# Tuning a nanobody against a Reichenbachiella HPt domain

The target was an HPt domain-containing protein from Reichenbachiella: MSNINIPLPIDYSYLYEISDHDRDFIKDMLATIVKNTPGNLGDIIEASTKENWTEVGRQVHKLKPSLLLLNIESLTAHIKTLEGNAKGQKNLETIEKEIAELKEFCDLLISEIKKDLASDSY

The starting binder was a 116-residue nanobody: EVQLVESGGGLVQPGRSLTLSCAASGFTNDDVDFGWYRQAPGKQRELVAAILQDLLYLADSVKGRFTISRDNAKNSIYLQMNSLRPEDTALYYCAAGNRKDRSLYWGQGTQVTVSS

This is the structural model for those sequences.
Amino acid sequence: MSNINIPLPIDYSYLYEISDHDRDFIKDMLATIVKNTPGNLGDIIEASTKENWTEVGRQVHKLKPSLLLLNIESLTAHIKTLEGNAKGQKNLETIEKEIAELKEFCDLLISEIKKDLASDSY
Amino acid sequence: EVQLVESGGGLVQPGRSLTLSCAASGFTNDDVDFGWYRQAPGKQRELVAAILQDLLYLADSVKGRFTISRDNAKNSIYLQMNSLRPEDTALYYCAAGNRKDRSLYWGQGTQVTVSS
């Protein structure tokens, strides 16, 4: 079992800096992450079930920027490892576990973002 | 030295199009995000569009009319502005943020005036 831990509260400070404290921007970005991440995970899982490791790497690369906005070091390290293994077609015996762990990370992250959106805690 | 240079502003009639360009240089890594802001006289500066790596944002006021894009080979960021309206009149700024050091950089701005 992975040590899935998301530091709370989530650090939104980068989004504040780049938006010049535009709360509508931050809300829209967080809502977009919540909306799109499940589908992106589904695409990663589908590619993995077809053993299409090039496509796994491409889909992980596509998801990566959204997750990196939130500056969570353990998630950043995990998604970079998964991307590298898929694109390099190495350590394939662990990729399914890495994808499952990514899904656990993302499910927890989405749940916490939804709480922050509901309580205006961003 | 980080530099952002905007171009493409001008005077246009309502309903016409303009493309703004932002030439970016001096960044030492790929963890850079870009945005277009505008400031009309007497108003606060507002974020119009952003590219956060592959994640795109457009303000509600410009959705369906504006698009933002990035050409990494040219180190350039573009704002395509279609169906321009008088309320789009503003000084438009390109901005860039570096995620690692949280530095925020601004261009000098390019004026867009939409008037008959």

The site was a mostly helical surface of the target. It offered aromatic and hydrophobic side chains, including Tyr14, Ile18, Phe25, Met29, Pro65, Leu68 and Leu69, alongside the acidic Glu17, Asp20, Asp22, Asp24 and Asp28.

All structures and outcomes here were computed rather than measured, and real binding may differ. Residues are numbered sequentially along each chain, without an antibody numbering scheme. Each variant added binder mutations to the best design so far, called the incumbent. The first incumbent was the starting nanobody, which the model could not place on the target with confidence.

## 1. p.Leu58His, p.Arg99Phe and p.Arg102His

The model said that p.Leu58His in CDR2, with p.Arg99Phe and p.Arg102His in CDR3, weakened the interface. Both arginines gave way to ring-bearing side chains, reducing the positive charge of CDR3. Neither design had a reliable pose, so contacts could not explain the difference. The starting nanobody stayed.

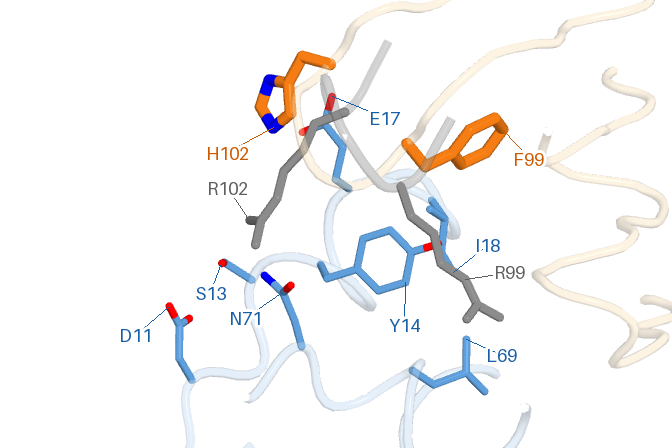
Binder mutations p.Arg102His and p.Arg99Phe, with old side chains in gray, new ones in orange, and target residues including Tyr14, Glu17 and Leu69 in blue. In every panel, a dashed line is a polar contact in that particular model; the description keeps to bonds found in a majority of the models.

## 2. p.Asn98Thr and p.Arg99Met

The model suggested that p.Asn98Thr and p.Arg99Met, both in CDR3, left affinity higher than before, and this variant became the incumbent. A defined pose emerged, with binder Met99 resting against target Tyr14 and Leu68, while binder Thr98 only grazed that tyrosine. Flexible, nonpolar methionine plausibly suited this patch better than charged arginine, although neither mutation was tested alone.

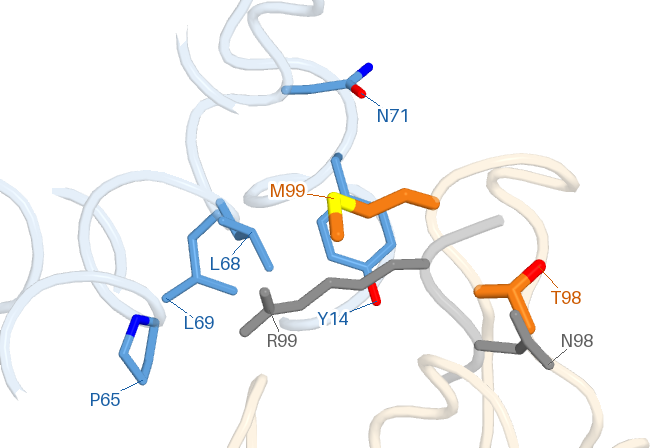
Mutations p.Arg99Met and p.Asn98Thr with target Tyr14, Leu68 and Leu69.

## 3. p.Gln53Asp and p.Gly97Thr

Set against the incumbent, the variant with p.Gln53Asp in CDR2 and p.Gly97Thr in CDR3 was a weaker predicted binder and was dropped. Binder Gln53 had lain against target Pro65 and Leu69, and binder Gly97 had brushed target Tyr14 and Ile18. The variant had no dependable pose to show whether the new charge, the added bulk or their combination was responsible.

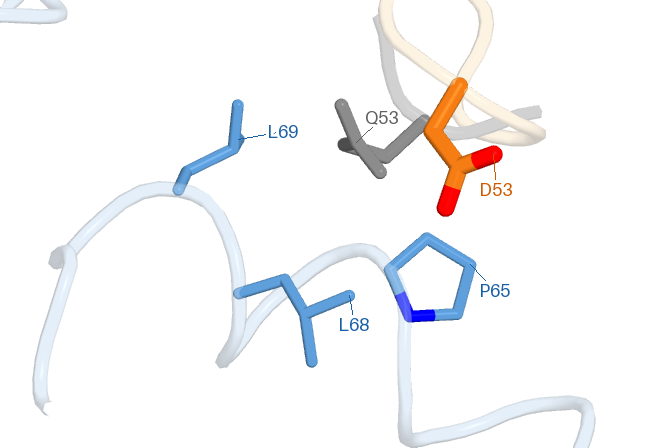
Mutation p.Gln53Asp with target Pro65, Leu68 and Leu69.

## 4. p.Asp54Glu, p.Leu55Asp, p.Tyr57Asp and p.Arg102Tyr

According to the model, p.Asp54Glu, p.Leu55Asp, p.Tyr57Asp and p.Arg102Tyr greatly weakened the interface, so the incumbent held. In its CDR2, Asp54 had skimmed target His61 and Pro65, Leu55 had covered target Pro65 and Ser66, and Tyr57 had met target Phe25. In its CDR3, Arg102 had formed a salt bridge with target Asp11 and a hydrogen bond to target Ser13.

The variant could not be placed reliably. Putting carboxylates in place of packing side chains, while removing a positive charge, probably fitted poorly with this hydrophobic and acidic surface.

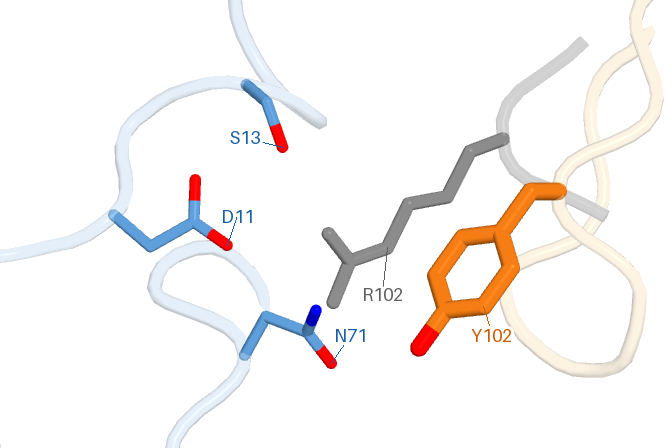
Mutation p.Arg102Tyr, laid onto the earlier design's pose, with target Asp11, Ser13 and Asn71.

## 5. p.Leu52Tyr and p.Leu104Tyr

The prediction for p.Leu52Tyr in CDR2 and p.Leu104Tyr in CDR3 put affinity far lower than before, and neither was kept. Binder Leu52 had nestled among target Ile18, Phe25 and Leu69, while binder Leu104 had leaned on target Glu17 and Ile18. No clear pose remained. Tyrosine's larger ring and polar hydroxyl may have been hard to accommodate at one or both positions.

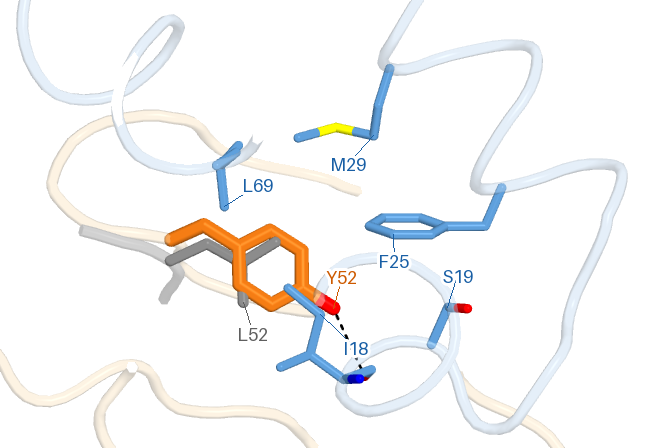
Mutation p.Leu52Tyr with target Ile18, Phe25 and Leu69.

## 6. p.Asp33Arg, p.Tyr57Asn and p.Leu104Phe

The variant combining p.Asp33Arg, p.Tyr57Asn and p.Leu104Phe was computed to be a far weaker binder than the incumbent and was discarded. Binder Asp33, in CDR1, had hydrogen-bonded to target Tyr14 and touched target Ile18. Arginine reversed its charge and added length. Asparagine removed the binder ring facing target Phe25, and phenylalanine added bulk beside target Glu17 and Ile18. Any of these could have cost the variant its defined pose.

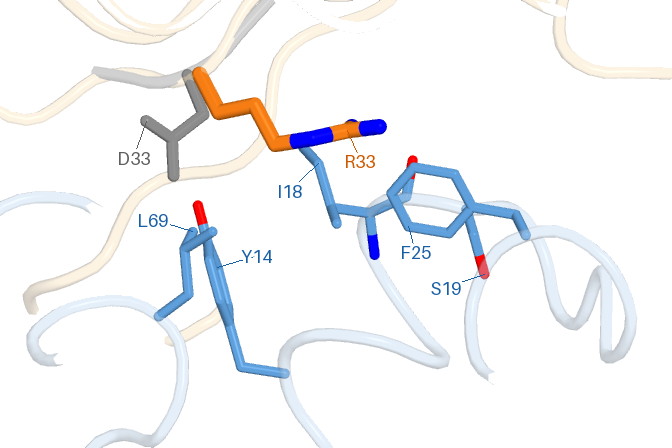
Mutation p.Asp33Arg, laid onto the earlier design's pose, with target Tyr14, Ile18 and Phe25.

## 7. p.Asp54Thr, p.Leu55Ile and p.Met99Lys

The model said that p.Asp54Thr, p.Leu55Ile and p.Met99Lys weakened the interface sharply, leaving the incumbent in place. Lysine put a charge where methionine had lain against target Tyr14 and Leu68, a likely penalty. The CDR2 mutations also introduced branching close to the backbone near target Pro65. With the new pose uncertain, these effects could not be separated.

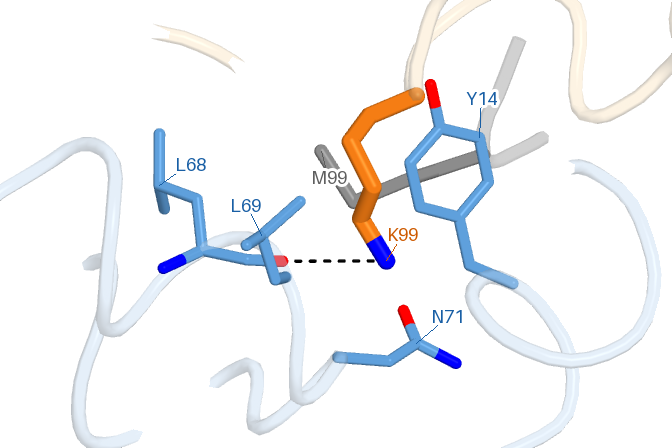
Mutation p.Met99Lys with target Tyr14, Leu68, Leu69 and Asn71.

## 8. p.Gly97Ser and p.Met99Gln

The model suggested that p.Gly97Ser and p.Met99Gln lowered affinity, and the pair was set aside. Both positions had faced target Tyr14, and the variant no longer settled into a credible pose. Glutamine has roughly methionine's reach but ends in a polar amide, hinting that length alone was insufficient there. The serine hydroxyl near target Ile18 may also have contributed.

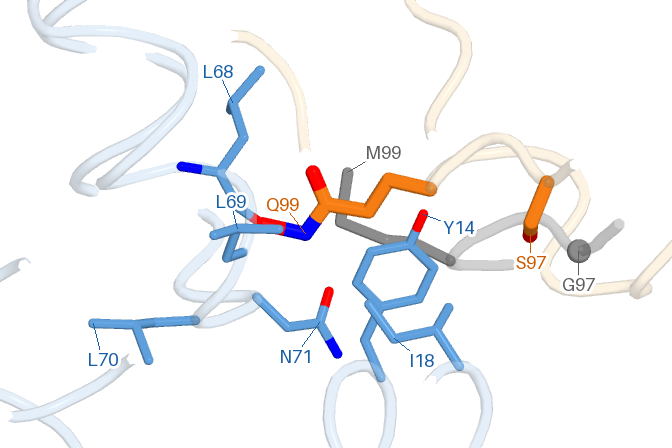
Mutations p.Met99Gln and p.Gly97Ser with target Tyr14, Ile18 and Leu68.

## 9. p.Leu52Tyr and p.Leu55Ile

Compared with the incumbent, the p.Leu52Tyr and p.Leu55Ile variant was a far weaker predicted binder and went no further. These CDR2 leucines had together contacted target Ile18, Phe25, Pro65, Ser66 and Leu69, and without them the pose was unresolved. Each mutation had now appeared in two large setbacks. That suggested leucine's shape mattered, though neither had been isolated.

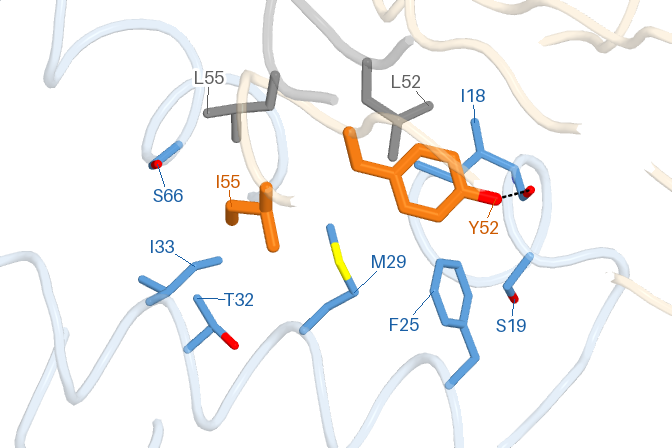
Mutations p.Leu52Tyr and p.Leu55Ile with target Ile18, Phe25, Met29 and Ser66.

## 10. p.Asp31Ile, p.Asp33Thr and p.Met99Val

In the model, p.Asp31Ile, p.Asp33Thr and p.Met99Val weakened the interface, so the incumbent remained. Binder Asp31, in CDR1, had no consistent partner, but binder Asp33 and Met99 had both engaged target Tyr14. The variant lacked a trustworthy pose. Threonine may have failed to reproduce the aspartate's hydrogen bond, and valine, though hydrophobic, may have been too short to replace methionine.

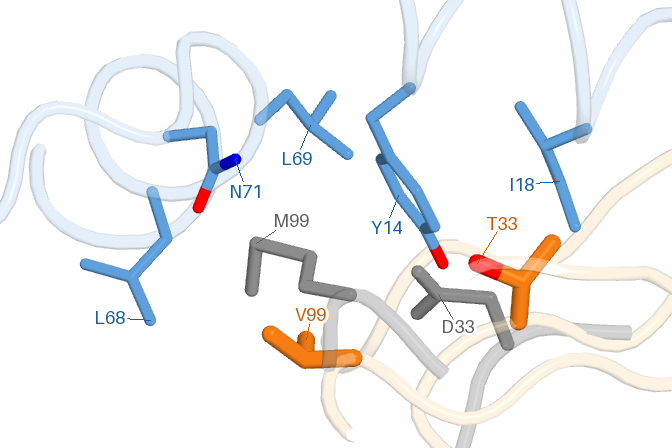
Mutations p.Met99Val and p.Asp33Thr, laid onto the earlier design's pose, with target Tyr14, Ile18 and Leu68.

## 11. p.Leu55Asn and p.Gly97Arg

With p.Leu55Asn and p.Gly97Arg, expected affinity ended far lower than before, and both were dropped. Asparagine replaced a nonpolar side chain that had covered target Pro65 and Ser66. Arginine brought bulk and charge where glycine had already reached target Tyr14 and Ile18. Lost packing, crowding or both could explain why no convincing pose was found.

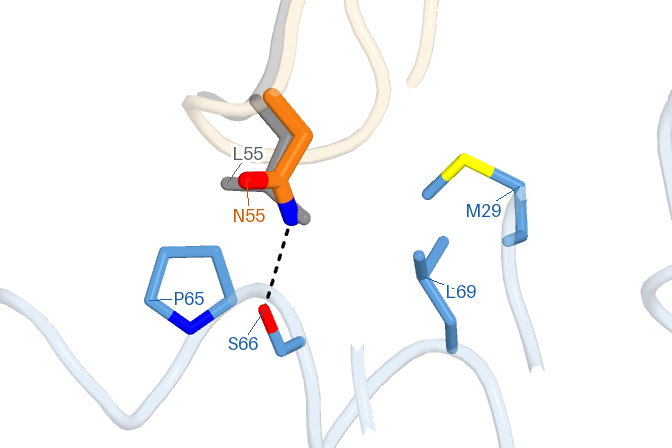
Mutation p.Leu55Asn with target Met29, Pro65, Ser66 and Leu69.

## 12. p.Gln53Asp, p.Asp54Val and p.Leu56Thr

The CDR2 variant carrying p.Gln53Asp, p.Asp54Val and p.Leu56Thr was a stronger predicted binder than the incumbent and replaced it. Binder Asp53 kept glutamine's contact with target Pro65 but not with target Leu69. Binder Val54 grazed target Lys62 instead of His61 and Pro65, and binder Thr56 gained a faint contact with target Met29.

Contacts shifted elsewhere too. Binder Leu55 moved from target Pro65 to Met29, binder Met99 moved from target Leu68 to Leu69, and binder Arg102 came against target Glu17. Binder Asp60 also ceased to sit near target Asp28, possibly easing repulsion. Since p.Gln53Asp had been part of a setback in variant 3, the gain may have reflected this wider adjustment.

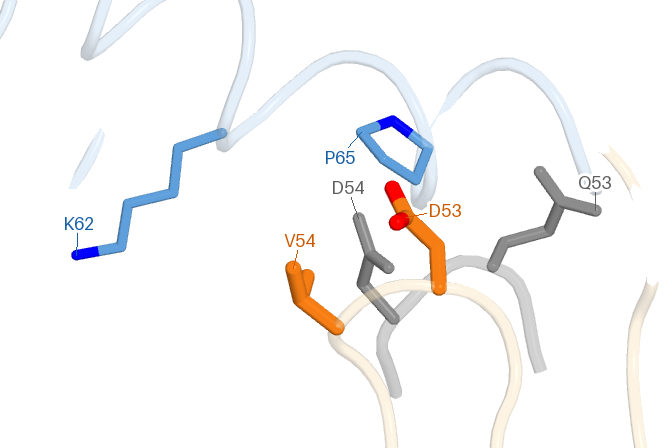
Mutations p.Gln53Asp and p.Asp54Val with target Lys62 and Pro65, the old binder laid onto the new pose.

## 13. p.Asp53Pro and p.Gly97Thr

The model said that p.Asp53Pro and p.Gly97Thr severely weakened the interface, and the variant was not kept. Binder Asp53 had rested on target Pro65, and binder Gly97 had just reached target Tyr14. The pose became uncertain. Proline restricts the backbone and might have distorted CDR2, but this pair alone could not assign the loss.

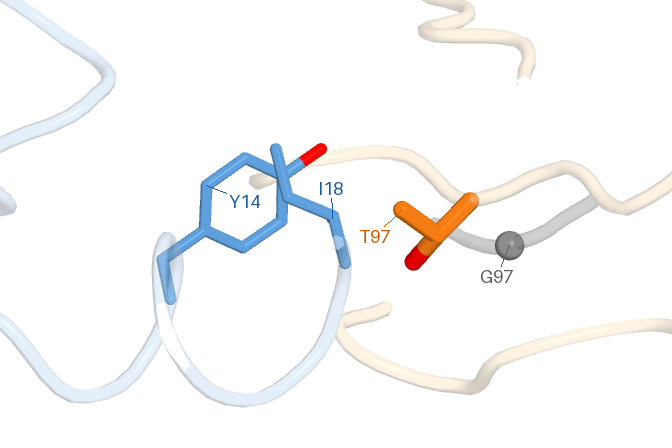
Mutation p.Gly97Thr with target Tyr14 and Ile18.

## 14. p.Asp33Tyr and p.Asp53Phe

The model suggested that p.Asp33Tyr and p.Asp53Phe left affinity lower, so both aspartates stayed. Binder Tyr33 hydrogen-bonded to the backbone of target Ile18 and pressed against that residue and target Phe25. Binder Phe53 spread across target His61, Lys62 and Pro65, and binder Met99 regained target Leu68.

However, position 33 lost its hydrogen bond and packing with target Tyr14, and binder Tyr57 lost contact with target Met29. The new aromatic contacts apparently did not make up for what was given away.

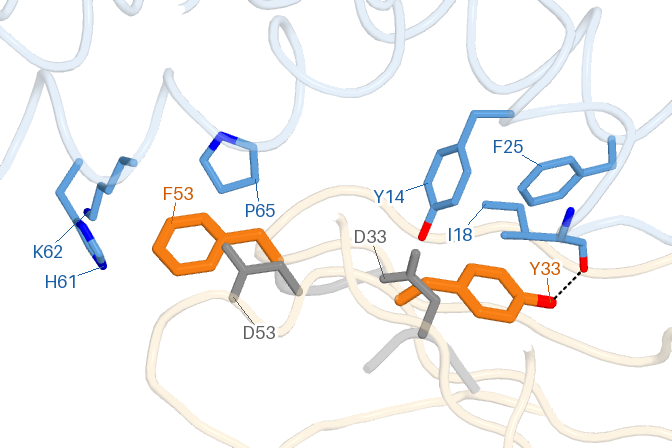
Mutations p.Asp33Tyr and p.Asp53Phe with target Tyr14, Ile18, Phe25, His61, Lys62 and Pro65.

## 15. p.Asn29Asp and p.Gly97Thr

Set against the incumbent, the p.Asn29Asp and p.Gly97Thr variant was a stronger binder in the model, and it took over. Position 29 in CDR1 made no lasting target contact before or after. Binder Thr97 packed against target Tyr14 and Ile18, where glycine had only brushed the tyrosine.

Filling that space was a plausible benefit. Yet the same threonine had appeared in the unsuccessful variants 3 and 13, so any benefit seemed to depend on the surrounding sequence, and binder Asp29 may have helped indirectly.

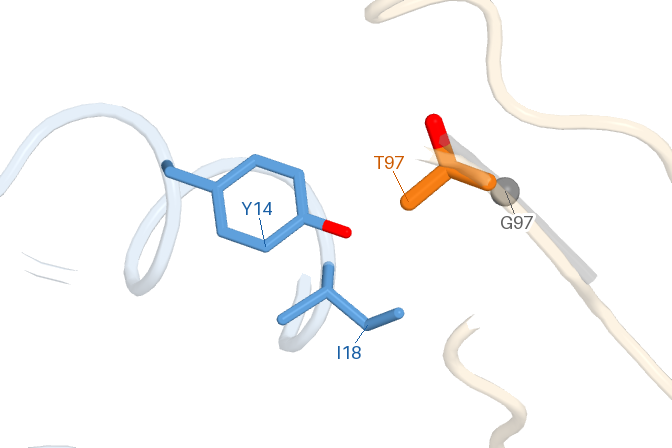
Mutation p.Gly97Thr beside target Tyr14 and Ile18.

## 16. p.Asp31Asn, p.Val32Ile, p.Phe34Tyr and p.Ser103Arg

According to the model, p.Asp31Asn, p.Val32Ile and p.Phe34Tyr in CDR1, with p.Ser103Arg in CDR3, strengthened the interface, and all were carried forward. The contacts did not explain why. Binder Tyr34 skimmed target Ile18 as phenylalanine had, and the other positions had no stable partners. A more positive binder may have suited the acidic site, or the loops may have been better supported.

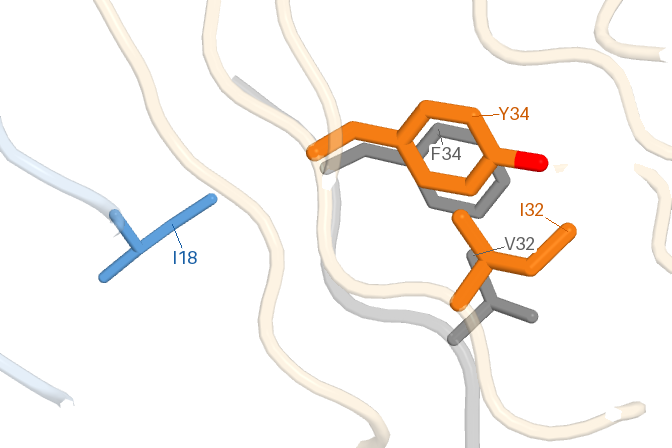
Mutations p.Phe34Tyr and p.Val32Ile with target Ile18.

## 17. p.Asp33Glu, p.Asp53Glu, p.Tyr57Phe and p.Leu104Ile

Together, p.Asp33Glu, p.Asp53Glu, p.Tyr57Phe and p.Leu104Ile left predicted affinity far lower, and the incumbent held. The glutamates lengthened side chains that had met target Tyr14 and Ile18 from position 33, and target Pro65 from position 53. Binder Tyr57, which had lain along target Asp24, Phe25 and Asp28, lost its hydroxyl. Isoleucine moved a branch point beside target Ile18. Each change was conservative, yet no firm pose survived, suggesting that exact geometry mattered somewhere in this set.

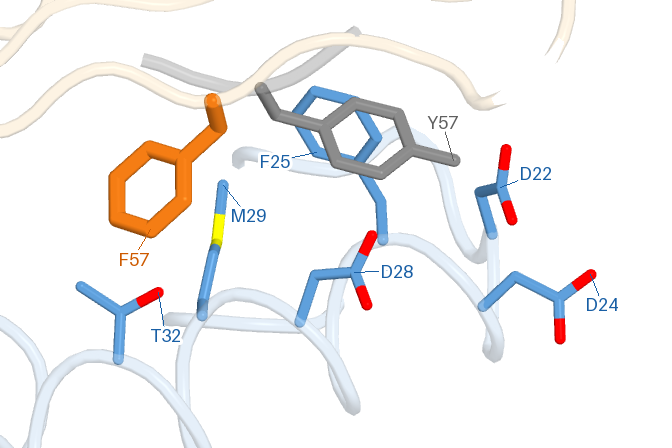
Mutation p.Tyr57Phe with target Asp24, Phe25 and Asp28.

## 18. p.Leu55Tyr and p.Arg102Tyr

The p.Leu55Tyr and p.Arg102Tyr variant was predicted to bind far more weakly than the incumbent and was rejected. Binder Leu55 had sat against target Met29 and Ser66. Binder Arg102 had hydrogen-bonded to target Ser13, lain along target Tyr14 and Glu17, and formed a salt bridge with that glutamate. Tyrosine could not supply the charge and may have been too bulky at position 55. Either could account for the lack of a reliable pose.

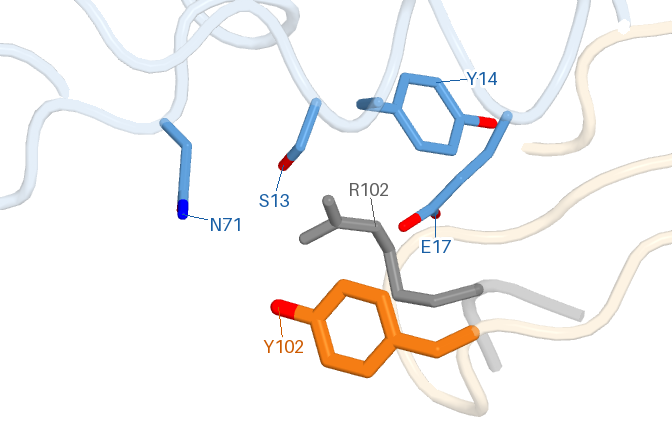
Mutation p.Arg102Tyr, laid onto the earlier design's pose, with target Ser13, Tyr14 and Glu17.

## The final design

The best design overall was variant 16: EVQLVESGGGLVQPGRSLTLSCAASGFTDDNIDYGWYRQAPGKQRELVAAILDVLTYLADSVKGRFTISRDNAKNSIYLQMNSLRPEDTALYYCAATTMKDRRLYWGQGTQVTVSS

It combined the mutations of variants 2, 12, 15 and 16. It was predicted to be a far better binder than the starting nanobody, although confidence in its modelled interface was only moderate.

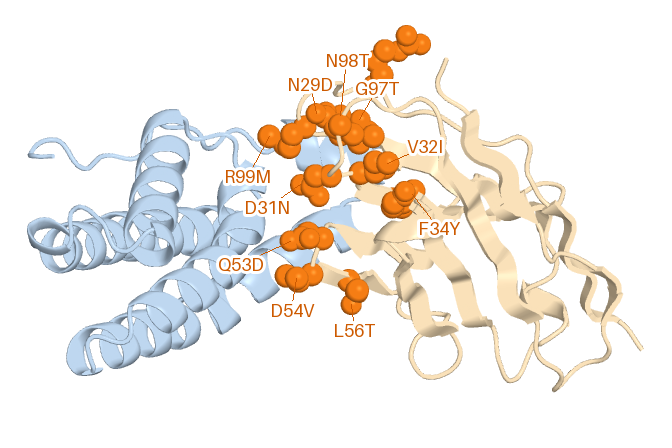
The whole final complex, with the target in pale blue, the binder in pale orange, and side chains that differ from the start as orange spheres.

## What this target wants from a binder

The predictions favored modestly sized, largely nonpolar side chains over the target's hydrophobic patch. In CDR3, Thr97, Met99 and Leu104 together covered target Tyr14 and Ile18, with the methionine adding a backbone hydrogen bond to that tyrosine. In CDR2, Ala50 and Leu52 met target Phe25, the leucine also reaching target Ile18 and Leu69, while binder Leu55 lay against target Met29 and Ser66.

Around this patch, they favored well-placed polar groups: a short hydrogen-bond acceptor, binder Asp33, at target Tyr14, and a long positive side chain, binder Arg102, at target Ser13 and Glu17. Binder Tyr57 laid an aromatic ring along target Asp24, Phe25 and Asp28, and binder Asp53 rested on target Pro65.

The framework contributed too, though it was never varied. Binder Tyr37 hydrogen-bonded to the target backbone from Ile18 to Asp20, binder Leu47 contacted target Ser19, Asp22 and Phe25, and binder Lys63 formed a salt bridge with target Asp28.

The predictions disfavored variants with tyrosine at binder position 52, charged, polar or shorter replacements for Met99, arginine at position 97, or any tested substitute for binder Asp33, Leu55, Tyr57, Arg102 or Leu104. Because mutations always came in groups, these warnings apply most securely to the combinations tried. Once a pose had emerged, the favored route was to preserve those main contacts and adjust the positions beside them.